Client: Which surface does the binder cover? The target is a winged helix-turn-helix domain from Haloferacales, and the binder is a nanobody.

Target sequence: MYNPTNRSLGPLSGDAYEILLTAIEPSEGIAPEKALGNLREEGFSDGDAEFAIERLLLRGYLYEVDGELFITERAGSSSE

Starting nanobody: EVQLVESGGGLVQAGGSLRLSCVASGITVEDNVLAWYRQPPGNERDWVATITPDNIYYADSVKGRFTVSRDNAKNTLYLQMNSLEPEDTATYYCWDENNEIWGQGTLVTVSS

A model of the two together, with the target as the first chain:
């Protein structure tokens, strides 16, 4: 289980982020339903997956363009 | 505003049990993603367990020994700790992922 040492992320969102990093290639978009599917394959309920993706969007780890989700490619953690 | 107040820590012998409480205000424990962390003396905070509206997750080091539950009527999150070991000695914190708020912590000391 992940330690949420990703600053700004809790344990649920941190786990989701690590899963999506393996599922989404940099610079590729993914449909939200496919992202949810990836999380469900790893044991997330629908509610947990939706919460996690929402947190990742709010904290800037993901961004959305034309209905697709992308991983933010900067030095992607915020210092706190 | 949002507050989390832990209690129930203390001194307990190895093999013993202890129940921690986290009383919340400003949020509803049933609707939020909440977690227990612990910080051993001189070390970083380590994740212990997470409870969401749907699920409960545990760190491998506590699985089978610790149980998270909540009492929605009292707006309280619990951590039942059984089969305690000296390595469980730490300050235990409640944390709300939705608002990123920590409690003040409660100290658990497990003596051998």
């Amino acid at each position: 289980m992940y330690n949420p040492t990703n600053r700004s992320l809790g344990p649920l969102s941190g786990d989701a982020y690590e899963i999506l990093l393996t599922a989404i290639e940099p610079s590729e978009g993914i449909a939200p339903e496919k992202a949810l599917g990836n999380l469900r394959e790893e044991g997330f309920s629908d509610g947990d997956a939706e919460f996690a993706i929402e947190r990742l969007l709010l904290r800037g780890y993901l961004y959305e363009v034309d209905g697709e989700l992308f991983i933010t490619e900067r030095a992607g953690s915020s210092s706190e | 505003e949002v507050q989390l107040v832990e209690s129930g820590g203390g001194l307990v012998q190895a093999g013993g049990s202890l129940r921690l409480s986290c009383v919340a205000s400003g949020i509803t424990v049933e609707d939020n993603v909440l977690a227990w962390y612990r910080q051993p003396p001189g070390n970083e905070r380590d994740w212990v367990a997470t409870i969401t509206p749907d699920n409960i997750y545990y760190a491998d080091s506590v699985k089978g020994r610790f149980t998270v539950s909540r009492d929605n009527a009292k707006n309280t999150l619990y951590l039942q700790m059984n089969s305690l070991e000296p390595e469980d000695t730490a300050t235990y914190y409640c944390w709300d992922e939705n608002n990123e708020i920590w409690g003040q912590g409660t100290l658990v000391t497990v003596s051998s």

Consultant: It covers a mostly helical patch: the target's nonpolar Pro11, Leu12 and Phe51, bordered by Ser45, acidic Asp48, and basic Arg55 and Arg59. Numbering runs sequentially along each chain, without an antibody scheme. All structures and outcomes here are computed, with binding effects predicted from modelled interfaces rather than measured.

Client: What happens when the nanobody changes aspartate 54 to glutamate and glutamate 97 to glycine?

Consultant: Computed binding goes down sharply, and no reliable pose emerges. Originally, Asp54 hydrogen-bonds to the target's Ser45, while Glu97 in CDR3 touches its Gly10 and Phe51 and hydrogen-bonds to Ser13 and the Leu12 backbone. Glycine has no side chain to do that, a plausible cause, though either mutation could contribute.

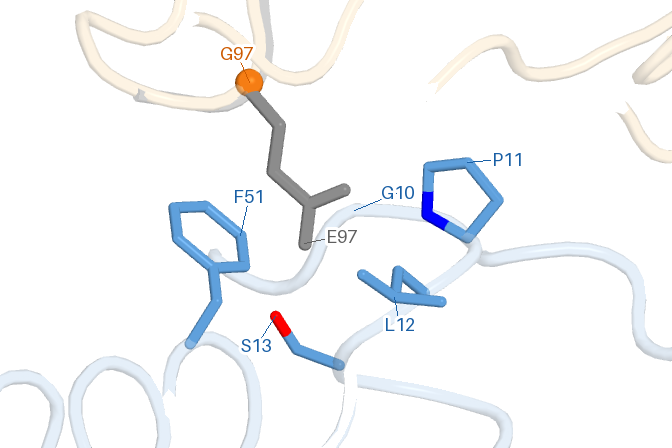
Glutamate 97 to glycine, overlaid on the earlier pose near the target's Gly10, Ser13 and Phe51, with the old side chain gray, the new orange and target residues blue. In every panel, a dashed line is a polar contact in that particular model; the discussion ignores those that don't recur across predictions.

Client: And valine 33 to tyrosine with threonine 50 to tyrosine?

Consultant: The modelled interface improves, making this the working design. In CDR1, Tyr33 keeps valine's contacts with the target's Leu12 and Phe51 and adds hydrogen bonds to Asp48 and the Gly47 backbone. In CDR2, Tyr50 covers the target's Leu12 as well as Pro11. The pose shifts and the binder's Glu97 loses backbone hydrogen bonds, but the larger rings together apparently more than compensate.

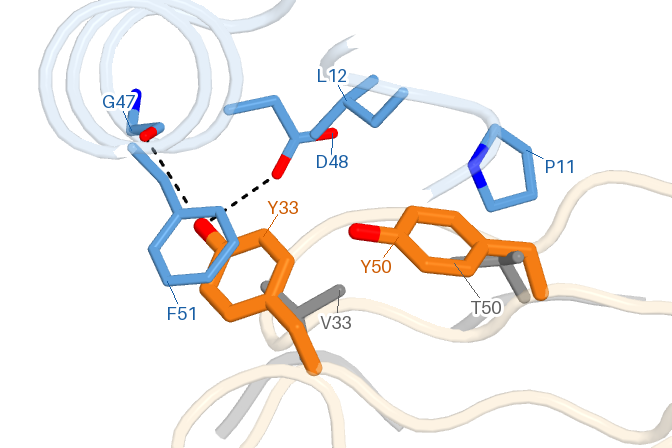
Valine 33 to tyrosine and threonine 50 to tyrosine, with the target's Pro11, Leu12, Gly47, Asp48 and Phe51.

Client: How about asparagine 32 to histidine and asparagine 55 to serine?

Consultant: This mutant scores above the working design and replaces it. Position 32 makes no lasting target contact either way, and Ser55 hydrogen-bonds to the target's Asp48 just as asparagine does. The contacts don't explain the gain.

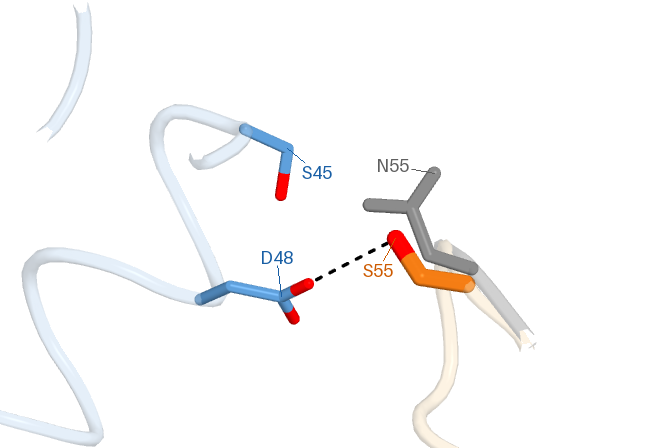
Asparagine 55 to serine, near the target's Ser45 and Asp48.

Client: What of tyrosine 33 to asparagine plus glutamate 97 to leucine?

Consultant: It is a much poorer predicted binder, with no dependable placement. Asparagine lacks the ring that lies against the target's Leu12 and Phe51. Leucine cannot supply a polar side chain where Glu97 hydrogen-bonds to the target's Gly10 backbone. Either loss could matter.

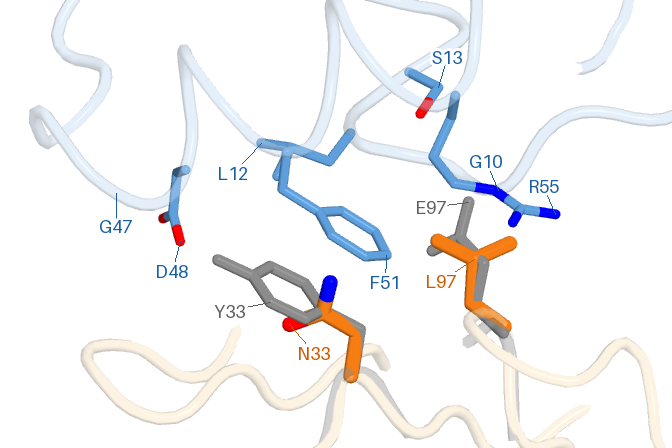
Tyrosine 33 to asparagine and glutamate 97 to leucine, overlaid on the earlier pose by the target's Gly10, Leu12, Asp48 and Phe51.

Client: Take aspartate 31 to leucine, threonine 52 to serine and tyrosine 57 to leucine.

Consultant: Computed binding goes up, and all three enter the working design. Leu57 gives up tyrosine's hydrogen bond to the target's Asp48 but touches Pro11 as well as Leu12, a sensible nonpolar match. Ser52 preserves the Asp48 hydrogen bond, position 31 stays out of steady contact, and the binder's Glu97 now rests against the target's Arg55. No single mutation can take the credit.

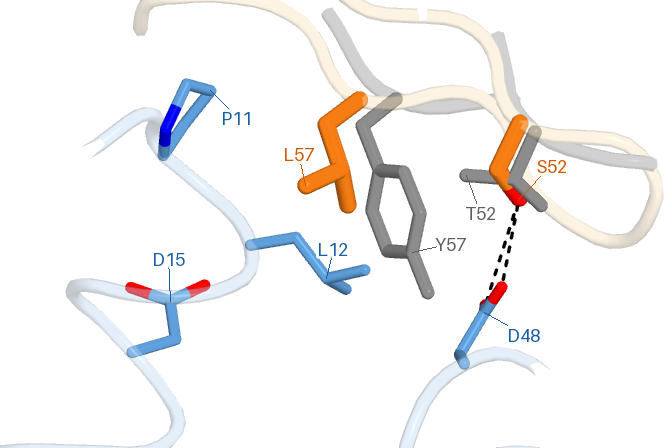
Tyrosine 57 to leucine and threonine 52 to serine, with the target's Pro11, Leu12 and Asp48.

Client: What about tyrosine 33 to proline and tyrosine 50 to threonine?

Consultant: The modelled interface deteriorates badly, leaving the pose uncertain. Both rings covering the target's Leu12 disappear, along with the hydroxyl available to Gly47 and Asp48. Proline may also distort CDR1.

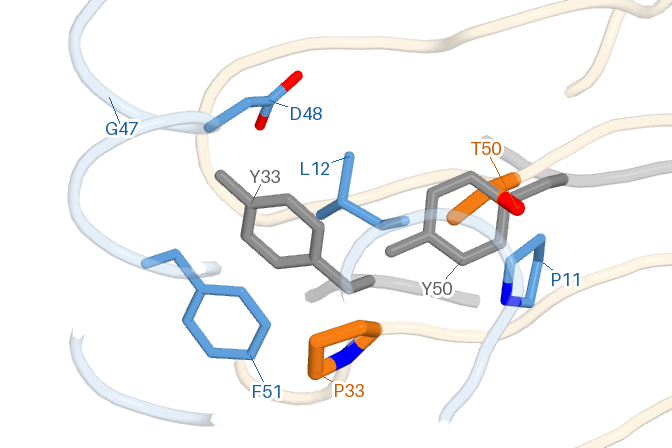
Tyrosine 33 to proline and tyrosine 50 to threonine, near the target's Pro11, Leu12, Asp48 and Phe51.

Client: And tyrosine 50 to threonine paired with aspartate 54 to glutamate?

Consultant: This pair is predicted to impair binding. Thr50 only grazes the target's Pro11 and Leu12, and the binder's Leu57 loses Pro11. Glu54 keeps the bond to the target's Ser45 and adds one to the Gly47 backbone, still near negatively charged Asp48. The binder's Glu97 gains a salt bridge to Arg55, but these polar additions seem unable to replace nonpolar coverage.

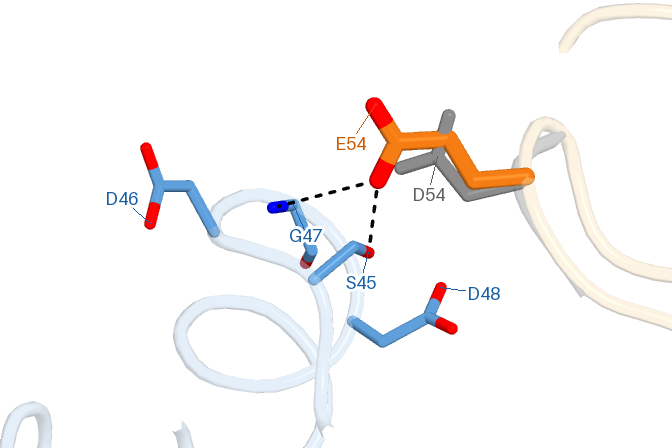
Aspartate 54 to glutamate, beside the target's Ser45, Gly47 and Asp48.

Client: How does tyrosine 50 to phenylalanine with aspartate 54 to asparagine fare?

Consultant: It scores far below the working design. Phe50 still covers the target's Pro11 and Leu12, but the binder's Leu57 loses both. Asn54 removes the like-charge pairing with the target's Asp48, yet forfeits the Ser45 hydrogen bond. Those losses may outweigh any relief from repulsion.

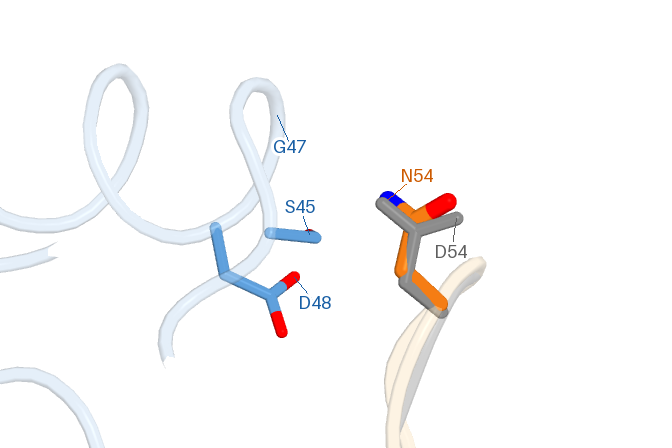
Aspartate 54 to asparagine, with the target's Ser45, Gly47 and Asp48.

Client: Consider tyrosine 50 to valine and serine 52 to lysine.

Consultant: Computed binding drops steeply, and the binder's position is unresolved. Valine offers the target's Pro11 and Leu12 less surface than tyrosine. Lysine's charge suits the target's Asp48 in principle, but it may be too long where serine makes a compact hydrogen bond.

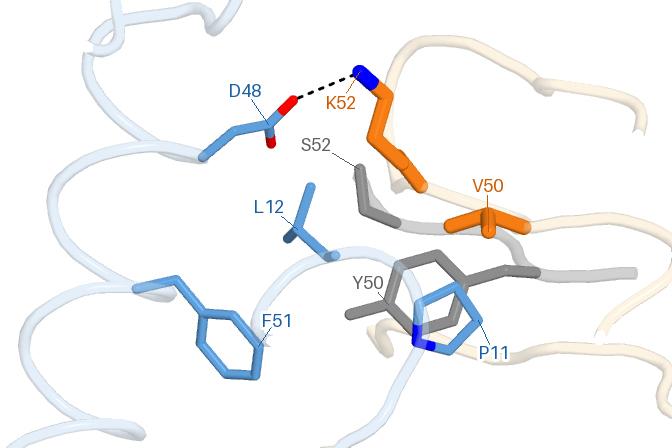
Tyrosine 50 to valine and serine 52 to lysine, near the target's Pro11, Leu12 and Asp48.

Client: What comes of serine 52 to arginine, serine 55 to isoleucine and leucine 57 to glutamate?

Consultant: The result is a far poorer predicted binder. Arg52 does form a salt bridge with the target's Asp48 and touches Leu12. However, Ile55 loses serine's Asp48 hydrogen bond, and Glu57 abandons the target's Pro11 and Leu12, poor partners for a charged group. The salt bridge apparently cannot offset this.

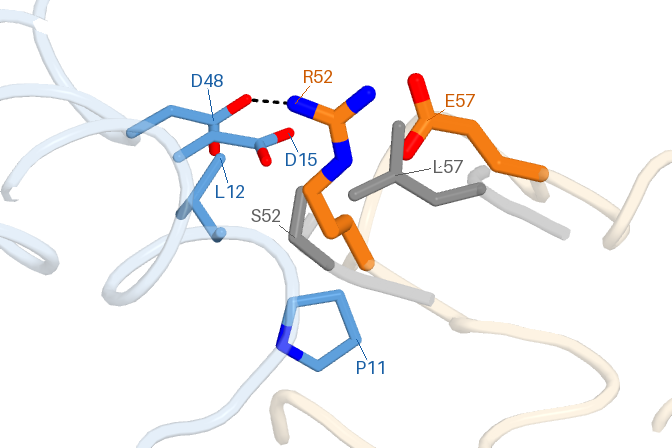
Serine 52 to arginine and leucine 57 to glutamate, with the target's Pro11, Leu12 and Asp48.

Client: And tyrosine 33 to phenylalanine, aspartate 54 to glutamate and leucine 57 to histidine?

Consultant: The modelled interface deteriorates. Phe33 retains the ring contacts but, lacking a hydroxyl, loses the hydrogen bonds to the target's Gly47 and Asp48. Glu54 again reaches the Gly47 backbone, while His57 leaves the target's Pro11 and merely brushes Leu12. The hydroxyl probably helps, though it isn't isolated here.

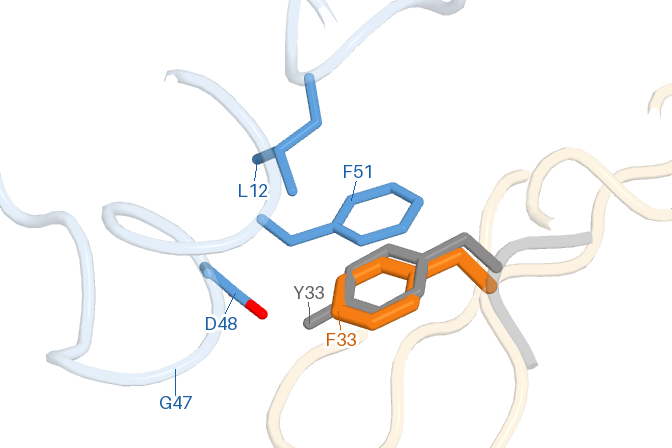
Tyrosine 33 to phenylalanine, beside the target's Leu12, Gly47, Asp48 and Phe51.

Client: What about tyrosine 33 to asparagine with asparagine 98 to phenylalanine?

Consultant: Together they are predicted to impair binding severely. Asn33 hardly reaches the target's Leu12 and Phe51 and loses tyrosine's hydrogen bonds. Phe98 meets Phe51, as asparagine already does, while the binder's Glu97 and Glu100 stop lying against the target's Arg55. A ring at 98 seems no substitute for one at 33.

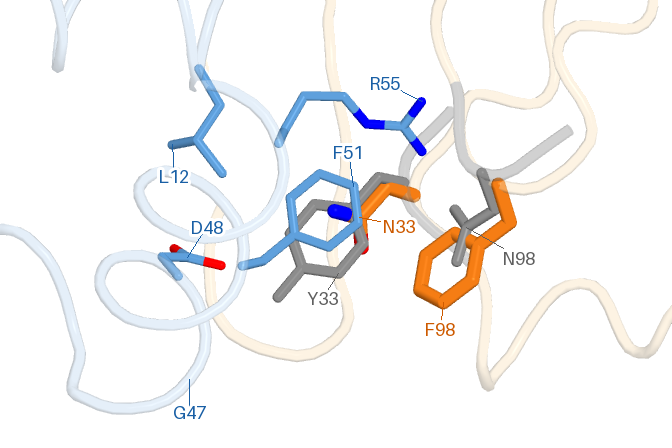
Tyrosine 33 to asparagine and asparagine 98 to phenylalanine, with the target's Leu12, Asp48, Phe51 and Arg55.

Client: How about tyrosine 50 to phenylalanine and aspartate 54 to tyrosine?

Consultant: This mutant also scores far below the working design. Phe50 maintains contact with the target's Pro11 and Leu12. Tyr54 spreads across the target's Ser45, Gly47 and Asp48 but loses the Ser45 hydrogen bond. As with asparagine, that bond may be missed, although both mutants also carry Phe50.

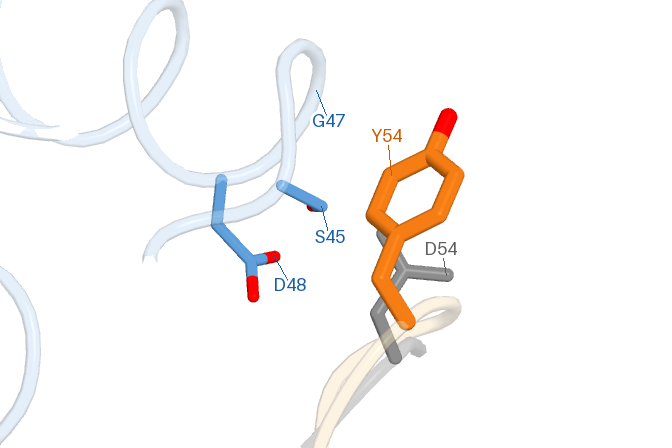
Aspartate 54 to tyrosine, near the target's Ser45, Gly47 and Asp48.

Client: And tyrosine 50 to phenylalanine alongside leucine 57 to serine?

Consultant: Computed binding goes down. Phe50 again holds the target's Pro11 and Leu12, but small, polar Ser57 keeps neither, a likely cost. The binder's Asn98 gains a backbone hydrogen bond to the target's Arg55, while Glu97 stops resting against it. The milder decline hints that position 54 contributes to the other Phe50 mutants' larger drops.

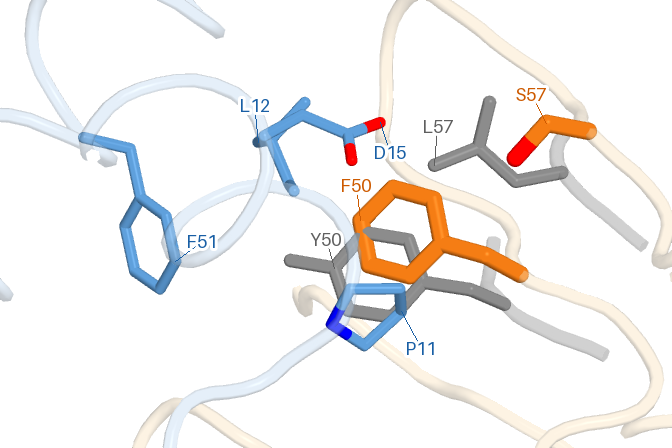
Tyrosine 50 to phenylalanine and leucine 57 to serine, with the target's Pro11 and Leu12.

Client: What happens with tyrosine 33 to serine and aspartate 54 to histidine?

Consultant: Predicted binding suffers heavily, and no trustworthy pose appears. Serine has a hydroxyl but presumably cannot span the target's Leu12, Phe51 and Asp48 as tyrosine does. Histidine also replaces the carboxylate that bonds to the target's Ser45, so the causes can't be separated.

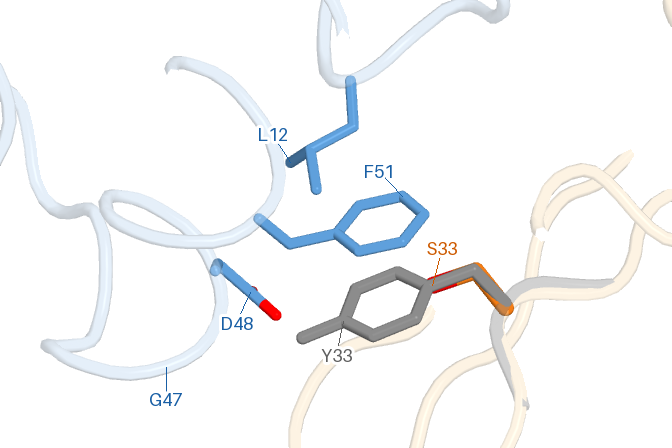
Tyrosine 33 to serine, overlaid on the earlier pose by the target's Leu12, Gly47, Asp48 and Phe51.

Client: And tyrosine 50 to threonine, aspartate 54 to glutamate and leucine 57 to tyrosine?

Consultant: The modelled interface deteriorates greatly, and the pose shifts. Thr50 just skims the target's Pro11, and Glu54 bonds to its Ser45 and Gly47. Tyr57 trades Pro11 contact for an Asp48 hydrogen bond, while the binder's Glu97 and Glu100 no longer lie against the target's Arg55. The Thr50 and Glu54 pair alone loses less, suggesting leucine suits position 57 better in this setting.

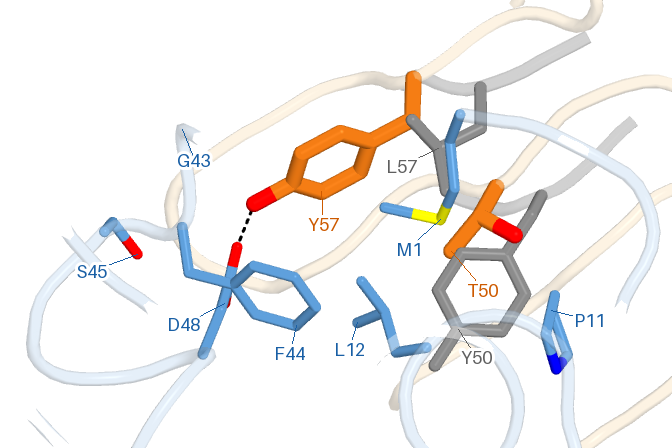
Leucine 57 to tyrosine and tyrosine 50 to threonine, with the target's Pro11, Leu12 and Asp48.

Client: Which design comes out best overall?

Consultant: The working design carrying Leu31, His32, Tyr33, Tyr50, Ser52, Ser55 and Leu57. It scores far above the start, with a confidently predicted interface.

Final nanobody: EVQLVESGGGLVQAGGSLRLSCVASGITVELHYLAWYRQPPGNERDWVAYISPDSILYADSVKGRFTVSRDNAKNTLYLQMNSLEPEDTATYYCWDENNEIWGQGTLVTVSS

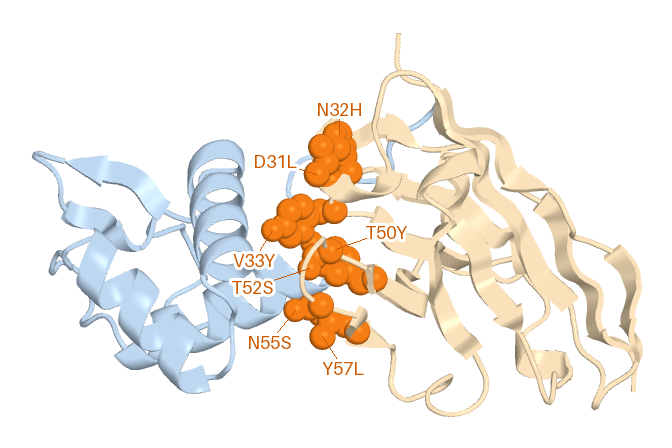
The whole final complex, with the target pale blue, the binder pale orange and side chains differing from the start as orange spheres.

Client: So what does this target want from a binder?

Consultant: The predictions favor nonpolar coverage of its Pro11, Leu12 and Phe51, edged with hydrogen bonds. On the binder, that means tyrosine at 33, offering both ring and hydroxyl, with tyrosine at 50 and leucine at 57 beside Trp47. Small hydrogen-bond donors at 52 and 55 suit the target's Asp48, and aspartate at 54 suits its Ser45 despite the nearby like charge. In CDR3, Trp95 meets the target's Gly10, Glu97 and Asn98 meet Phe51, and Glu100 forms salt bridges with Arg55 and Arg59.

Since the mutations come in groups, individual preferences remain inferences. The predictions argue against shrinking 33 or 50, long basic residues at 52, polar residues at 57, and giving up the carboxylates at 54 or 97.